# Designing a minibinder for glutathione peroxidase from Sphingobacteriaceae

Target sequence: MIKSNGQKLDFSYLKGKKVILVNTASDCGYTRQYEELQRLHEKLGDRVAIIAVPANDFGSQEKGNDAEITQFCQLNFGLTFPVAKKTTVIKNSAQHRVFQWLTNASCNGWNDHAPDWNFSKYIVDENGNLTHYFGPSISPMDTEFIKAVEN

Starting binder: DDEVEFDFDDDDDDDDEFLYFIYQLARQAFLRARRSGDPEARRRAERNYRAARRFLREIQREKRRRRRRR

The two are predicted to dock like this:
Amino acid sequence: MIKSNGQKLDFSYLKGKKVILVNTASDCGYTRQYEELQRLHEKLGDRVAIIAVPANDFGSQEKGNDAEITQFCQLNFGLTFPVAKKTTVIKNSAQHRVFQWLTNASCNGWNDHAPDWNFSKYIVDENGNLTHYFGPSISPMDTEFIKAVEN
Amino acid sequence: DDEVEFDFDDDDDDDDEFLYFIYQLARQAFLRARRSGDPEARRRAERNYRAARRFLREIQREKRRRRRRR
């Protein structure tokens, strides 16, 4: 997986942790959830690994290129978790392979939830099980989200 | 146990590395659950492992078809 700054994701970041995958956008009513994700990363970063995946699929709210996305995230939120290259997350022929896995029960062994909008969240446990989906309106600091992460 | 061997060609498709990482976690969890004697844990781990393995094999088949079309 390539980050928006052009560097490869170091998989040692993921080892022994739950992985949170979030499709994101820079110009969305939910974009302040980046701040909440950063707080989660700072508080629980020894137990969870967050990966944000920018997508322009919902409302065309991620029009910037990867360099502009990198600058936006650093300038406005000071993110220290990885932000991937912008990709397609909706179910079509261009869908990113990680999202093909996340959204098809035949692939992930659990569910068919596609992202409902920007800031849909998936949790992968330490054993590689896809275990939770949380819709856009659920804050990463919500009690049920934290309970799933700490479980 | 049929371990998938994965060939990471030099290309821009680093998504395969993440999926291979997930597959290896699932495989190791299944092997542990098989040794544990807990039938429910074994069944859950086996289901996840087999799904991840099947998807990774499908990716490998797609890569072989792409190479043949060159």

All structures and binding changes described here are computational predictions, not experimental observations.

## The binder's opening loop and the face toward target N127

Problem: What happens when binder D12, in the loop before helix 1, is edited to glycine (D12G)?

Solution: The variant ranks level with the starting design, which remains the incumbent. Neither residue makes a lasting contact with the target, so removing this charge appears to matter little.

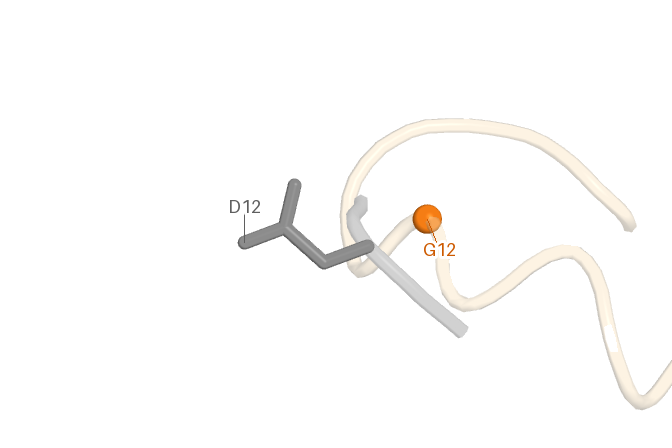
Binder edit D12G, with the old side chain gray and the new one orange; target residues, blue in these close-ups, are too distant to appear here. These views use one predicted model apiece and draw its polar contacts as dashes; the text goes by what most predictions agree on, which may be fewer bonds.

Problem: How does helix 1 respond to L19G, L25I and R32L together?

Solution: Predicted affinity decreases, and the edits are dropped. Glycine has no side chain to replace L19 against target R97 and W101. Branched I25 reaches target N127 but no longer G128, and the hydrogen bonds from binder R32 and the A26 backbone to N127 disappear. Any of these losses could contribute.

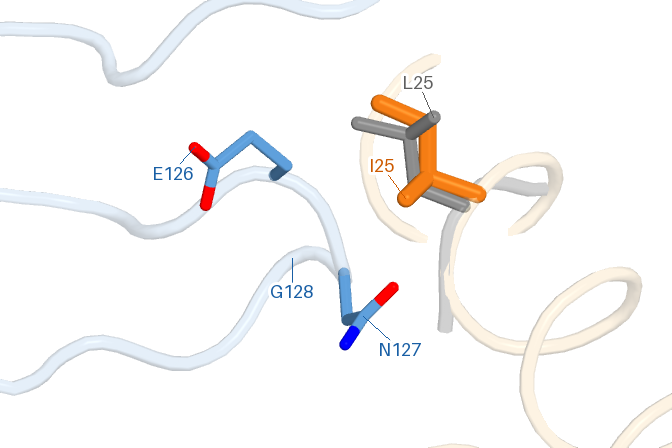
L25I beside target E126, N127 and G128.

Problem: What follows from A29R and R32N in helix 1, with A52E in helix 2?

Solution: This variant ranks lower and is set aside. R29 still touches target N127, but the short N32 cannot keep arginine's hydrogen bond to it. E52 brings a charge against target W101, possibly a poor match for that aromatic ring, and binder N48 loses its hydrogen bond to the target G128 backbone.

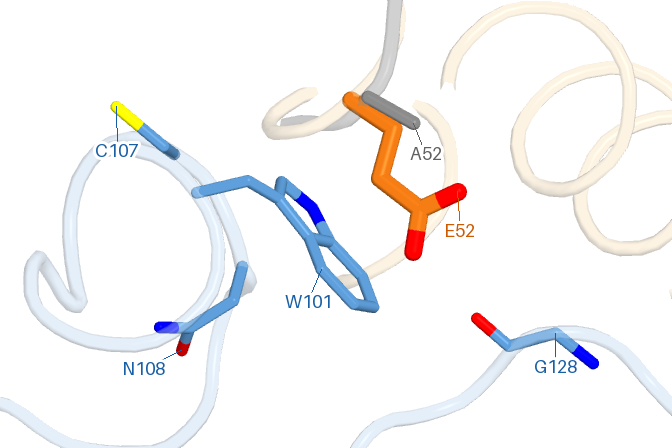
A52E with target W101, C107, N108 and G128.

Problem: How does L25Y fare by itself?

Solution: The edit is computed to be unfavorable and is not kept. Tyrosine retains leucine's contacts with target N127 and G128, reaches E126, and hydrogen bonds to the backbone of target L14, G16 and K17. These gains do not explain the result, though fitting a large polar ring here may carry a cost.

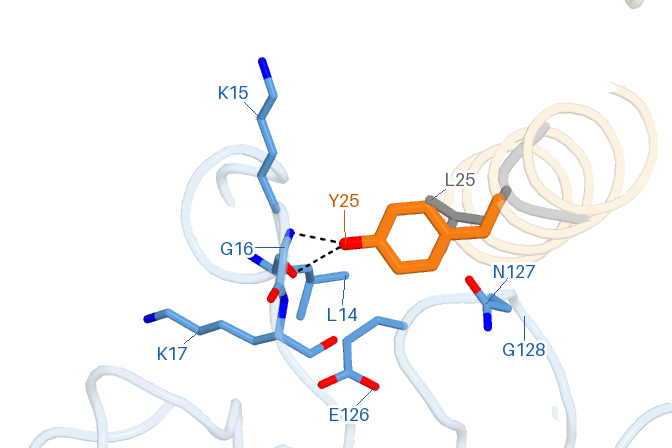
L25Y among target L14, K15, G16, K17, E126, N127 and G128.

## Helix 1 along target K8, F11 and W101

Problem: What does D14T do at the start of helix 1?

Solution: Predicted affinity is about unchanged, so the incumbent stays. Threonine gives up the salt bridge to target K8, but still lies against M1, I2 and K8 and adds a hydrogen bond to the M1 backbone. The salt bridge seems replaceable.

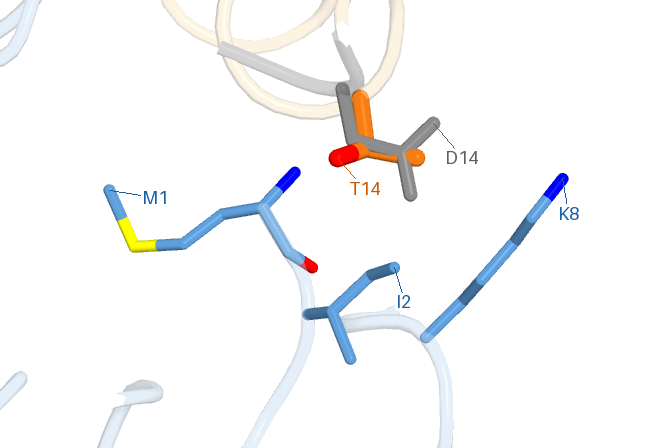
D14T near target M1, I2 and K8.

Problem: What is the effect of E17D and A29P in helix 1, plus A51L in helix 2?

Solution: The combination ranks lower and is discarded. The shorter D17 trades a salt bridge with target K8 for a hydrogen bond to the M1 backbone, while L51 only grazes the target. P29 still meets target N127, but proline may distort the helix, which would fit the loss of binder R32's bond to N127. Binder N48 also loses contacts with target G128 and N129.

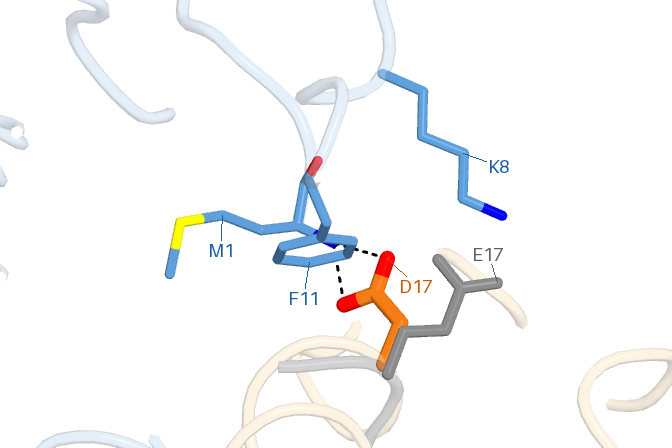
E17D near target M1, K8 and F11.

Problem: How do F21L and I22T in helix 1 combine with R54E in helix 2?

Solution: The ranking barely moves, leaving the incumbent in place. The smaller L21 keeps the contact with target L14, and T22 those with W101 and G128. E54 loses arginine's hydrogen bond to the target S106 backbone, while binder R47 gains one to G109, perhaps compensating.

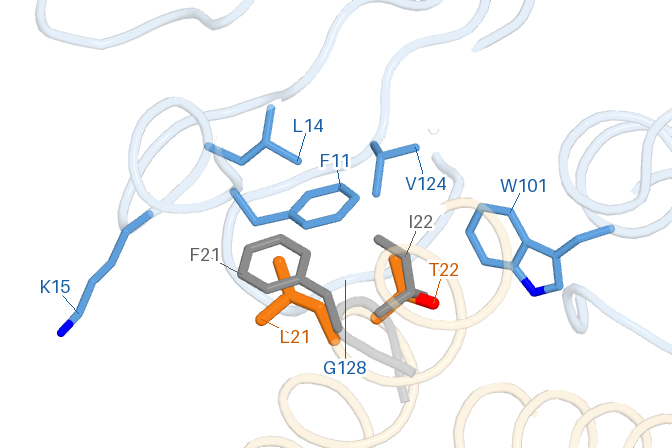
I22T and F21L with target F11, L14, K15, W101, V124 and G128.

Problem: What happens with I22Q alone?

Solution: The edit is computed to be neutral and is not adopted. Glutamine rests against target W101 and G128 as isoleucine does, and its amide adds a hydrogen bond to the G128 backbone. This position apparently accepts a polar side chain without rewarding it.

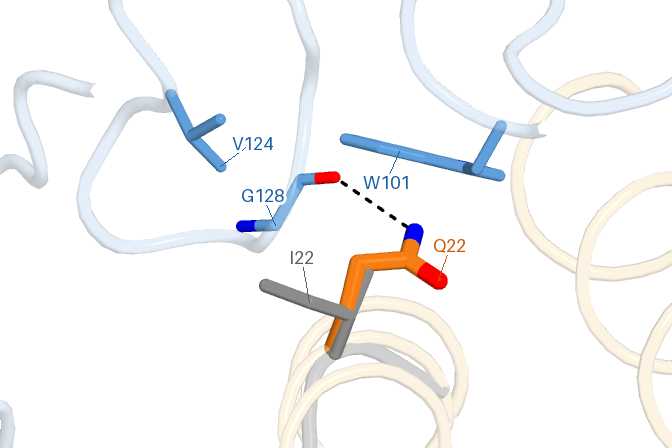
I22Q beside target W101, V124 and G128.

Problem: What results from D13A in the opening loop, L19F in helix 1 and E62I in helix 2?

Solution: Predicted affinity decreases, so the incumbent holds. Position 13 stays clear of the target. F19 adds target V98 to its contacts with R97 and W101, but binder I22 loses G128, suggesting that the ring shifts its neighbors. I62 cannot form glutamate's salt bridge to target R97, although binder D12 picks one up. The cause is not isolated.

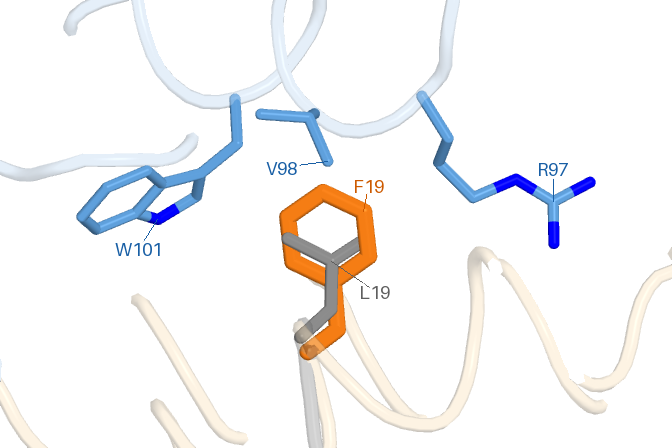
L19F with target R97, V98 and W101.

## Both helices and the target's S106–G109 and G128–L130 stretches

Problem: How does I22F in helix 1 fare alongside A52S and F55L in helix 2?

Solution: The set is computed to be unfavorable and is left behind. F22 keeps target W101 but exchanges G128 for V19 and V124. L55 covers target W101 and C107 with a smaller side chain, and S52 gains a backbone hydrogen bond to C107. Binder N48 loses its bond to target G128, so the redistributed bulk may seat the helices less well.

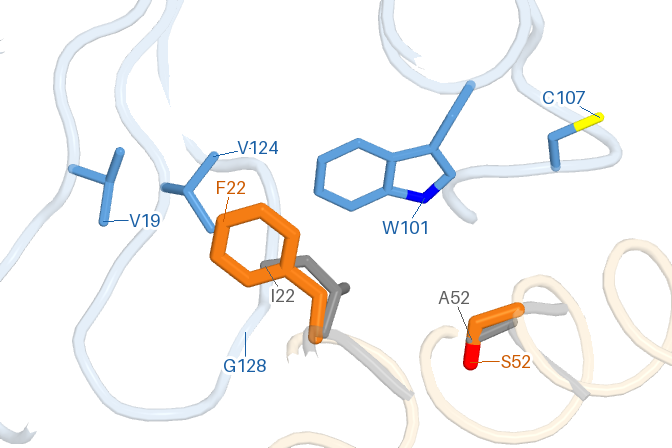
I22F and A52S with target V19, W101, C107, V124 and G128.

Problem: What do D13H, E17K and R54S do together?

Solution: The variant ranks alongside the incumbent and does not replace it. H13 makes no lasting contact. Binder K17 still leans on target F11, but its reversed charge ends the salt bridge with K8, and S54 lacks the hydrogen bond to target S106. Neither polar link seems essential.

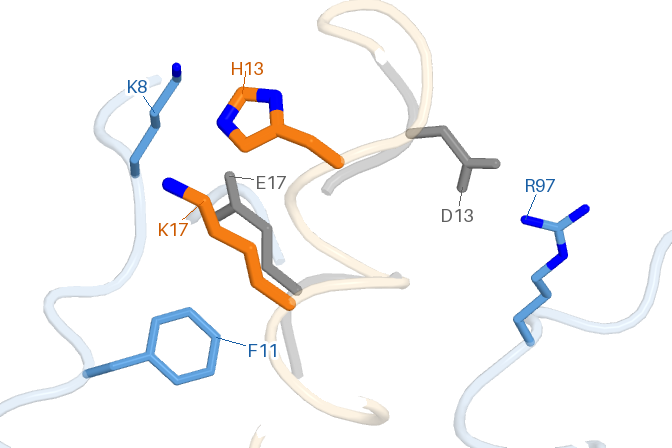
E17K and D13H with target K8, F11 and R97.

Problem: What comes of I22P and S36T in helix 1, with N48Q in helix 2?

Solution: Predicted affinity holds steady, and nothing is carried forward. P22 preserves contact with target W101 and G128, and position 36 remains off the interface. Q48 exchanges hydrogen bonds to target G128 and N129 for one to the L130 backbone, while touching G109 and N129. Opposing effects could be hidden in this combination.

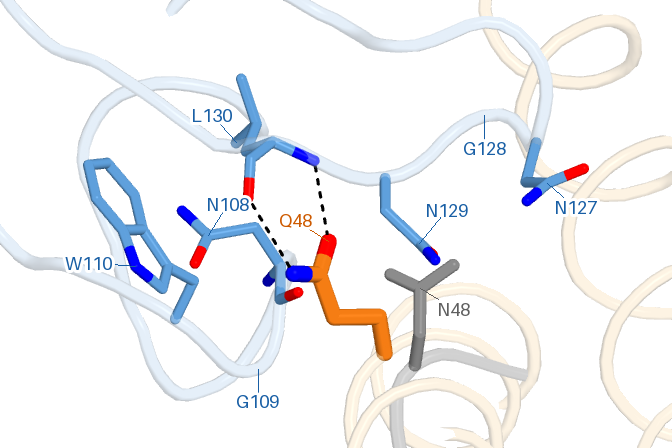
N48Q with target N108, G109, W110, N127, G128, N129 and L130.

Problem: What does N48Q do on its own?

Solution: Predicted affinity increases, and this variant becomes the incumbent. Glutamine, one methylene longer than asparagine, again bonds to the target L130 backbone and lies against G109 and N129. Binder A51 now settles against target N108, and A52 forms a backbone hydrogen bond with C107. The longer reach seems to seat helix 2 better, a benefit that I22P or S36T may have masked.

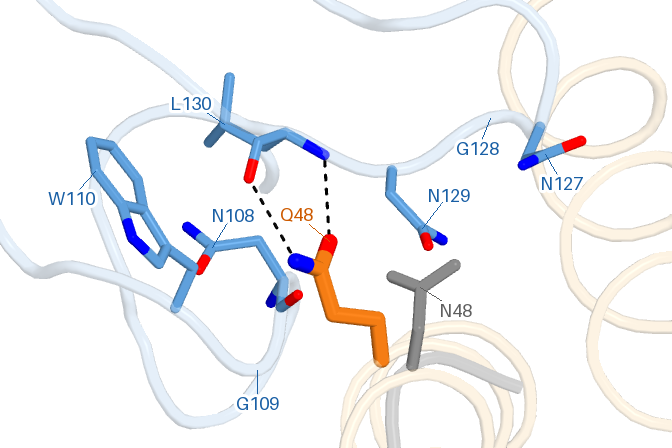
N48Q amid target N108, G109, W110 and N127 through L130.

Problem: With Q48 in place, what is the effect of D14P and I22Q in helix 1 and R50Y in helix 2?

Solution: The ranking is essentially unchanged, and the incumbent stays. P14 loses target K8 but retains M1 and I2, including the backbone hydrogen bond to M1. Q22 keeps isoleucine's partners, and position 50 has none before or after. Proline is generally easier to accommodate at a helix's start than in its middle.

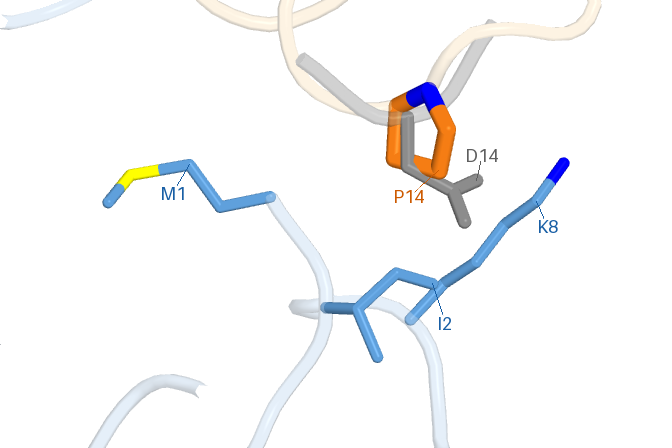
D14P next to target M1, I2 and K8.

Problem: How do I22V and L25V in helix 1 fare with A51D in helix 2?

Solution: This variant ranks lower and is not retained. V22 keeps its contacts, but V25 loses target G128, and binder A26 loses its backbone bond to N127, echoing the variant containing L25I. Charged D51 lacks alanine's close fit against target C107 and N108. Binder Q48 lets go of target G109 and A52 of C107, so both helices may be less well seated.

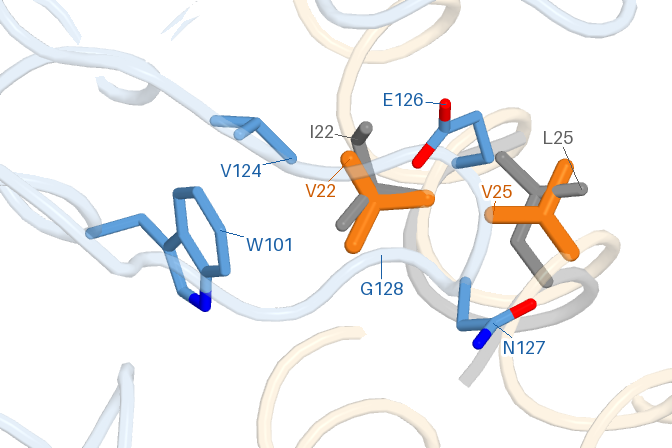
I22V and L25V with target W101, V124, E126, N127 and G128.

## The target's W101, F11 and L14 surfaces

Problem: What follows from L19F and F21L in helix 1, with F55E in helix 2?

Solution: Predicted affinity decreases sharply, and the edits are dropped. F19 and L21 keep their predecessors' target partners. E55 gains a salt bridge to target R97, but loses C107 and puts a charge where an aromatic ring covered W101. Binder D16 also loses its bridge to R97. F55E is a plausible main cause, though it is not tested alone.

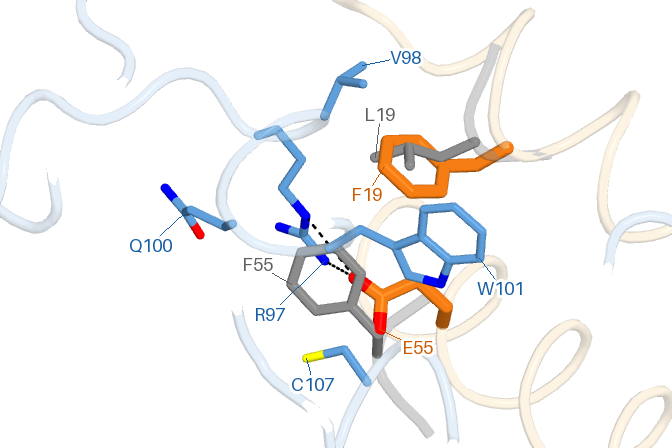
L19F and F55E with target R97, V98, Q100, W101 and C107.

Problem: What does the single edit F21Y do in helix 1?

Solution: It is computed to be neutral, so the incumbent is unchanged. Tyrosine keeps phenylalanine's contact with target L14, adds F11, and hydrogen bonds to the L14 backbone. These additions alone bring no clear predicted gain.

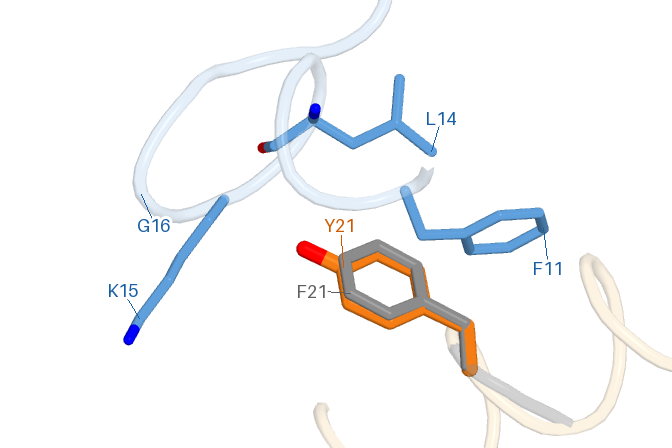
F21Y beside target F11, L14, K15 and G16.

Problem: What happens when V4L, in the opening loop, joins D14P and F21Y?

Solution: The variant ranks higher and becomes the incumbent, carrying all three edits forward. Position 4 stays away from the target. P14 keeps target M1 and I2 while losing K8, Y21 spans target F11 and L14, and binder F18 gains M1. Proline may steady the start of helix 1 beside the broader aromatic contact. However, D14P and F21Y have each appeared in neutral variants, so no single edit earns the credit.

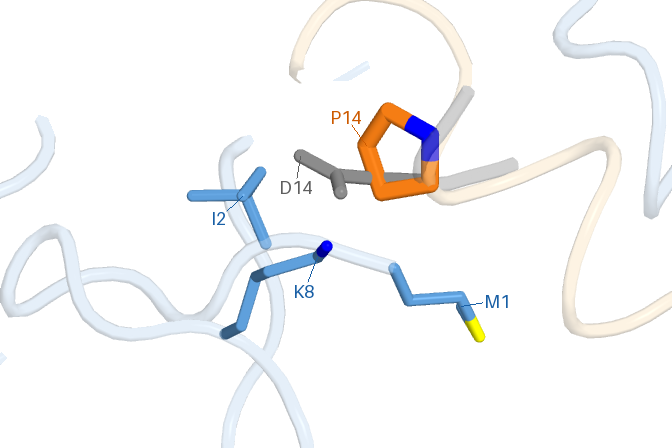
D14P with target M1, I2 and K8.

Problem: How does helix 1 respond to I22Q, A29G and R34L?

Solution: Predicted affinity stays about the same, and the edits are not adopted. Q22 again meets target W101 and G128, and position 34 is off the interface. G29 only brushes target N127, suggesting that alanine's contact there contributes little.

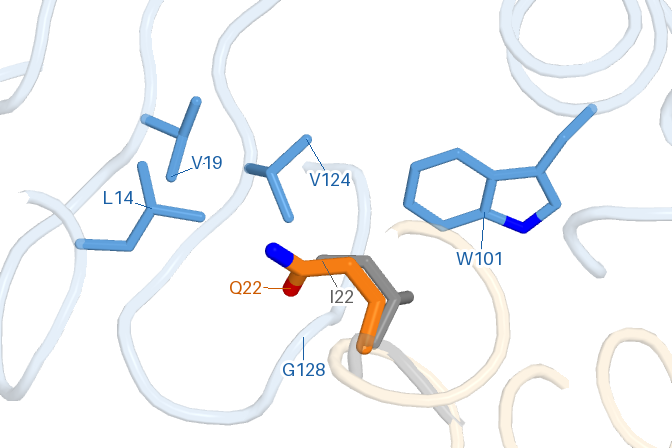
I22Q with target L14, V19, W101, V124 and G128.

## What this target wants from a binder

The best design carries V4L, D14P, F21Y and N48Q. It ranks higher than the start, and its interface is predicted with confidence.

Final binder: DDELEFDFDDDDDPDDEFLYYIYQLARQAFLRARRSGDPEARRRAERQYRAARRFLREIQREKRRRRRRR

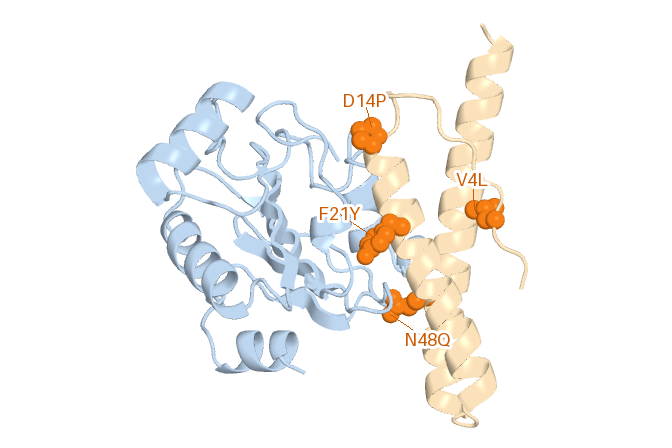
The final complex, with the target pale blue, the binder pale orange, and side chains that differ from the start as orange spheres.

The predictions favor a hydrophobic center: binder F18 against target L14, L21 and V98, with binder L19 and F55 against W101. Binder D15 and D16 flank it with polar links to target H96 and R97, although they and F18 are never edited.

On helix 2, the clearest preference is glutamine at 48, reaching the target L130 backbone, with small alanines at 51 and 52 beside C107. On helix 1, the predictions favor leucine at 25 and arginine at 32, both facing target N127. P14 and Y21 are favored in combination with L4.

Binder position 22 tolerates several side chains, including polar ones. The salt bridges to target K8 and the hydrogen bond from binder R54 each appear dispensable.

The predictions argue against tyrosine at 25 and, less directly because other edits come with them, against isoleucine or valine at 25, glycine or phenylalanine at 19, and acidic residues at 51, 52 and especially 55. Extra contacts alone do not ensure higher predicted affinity.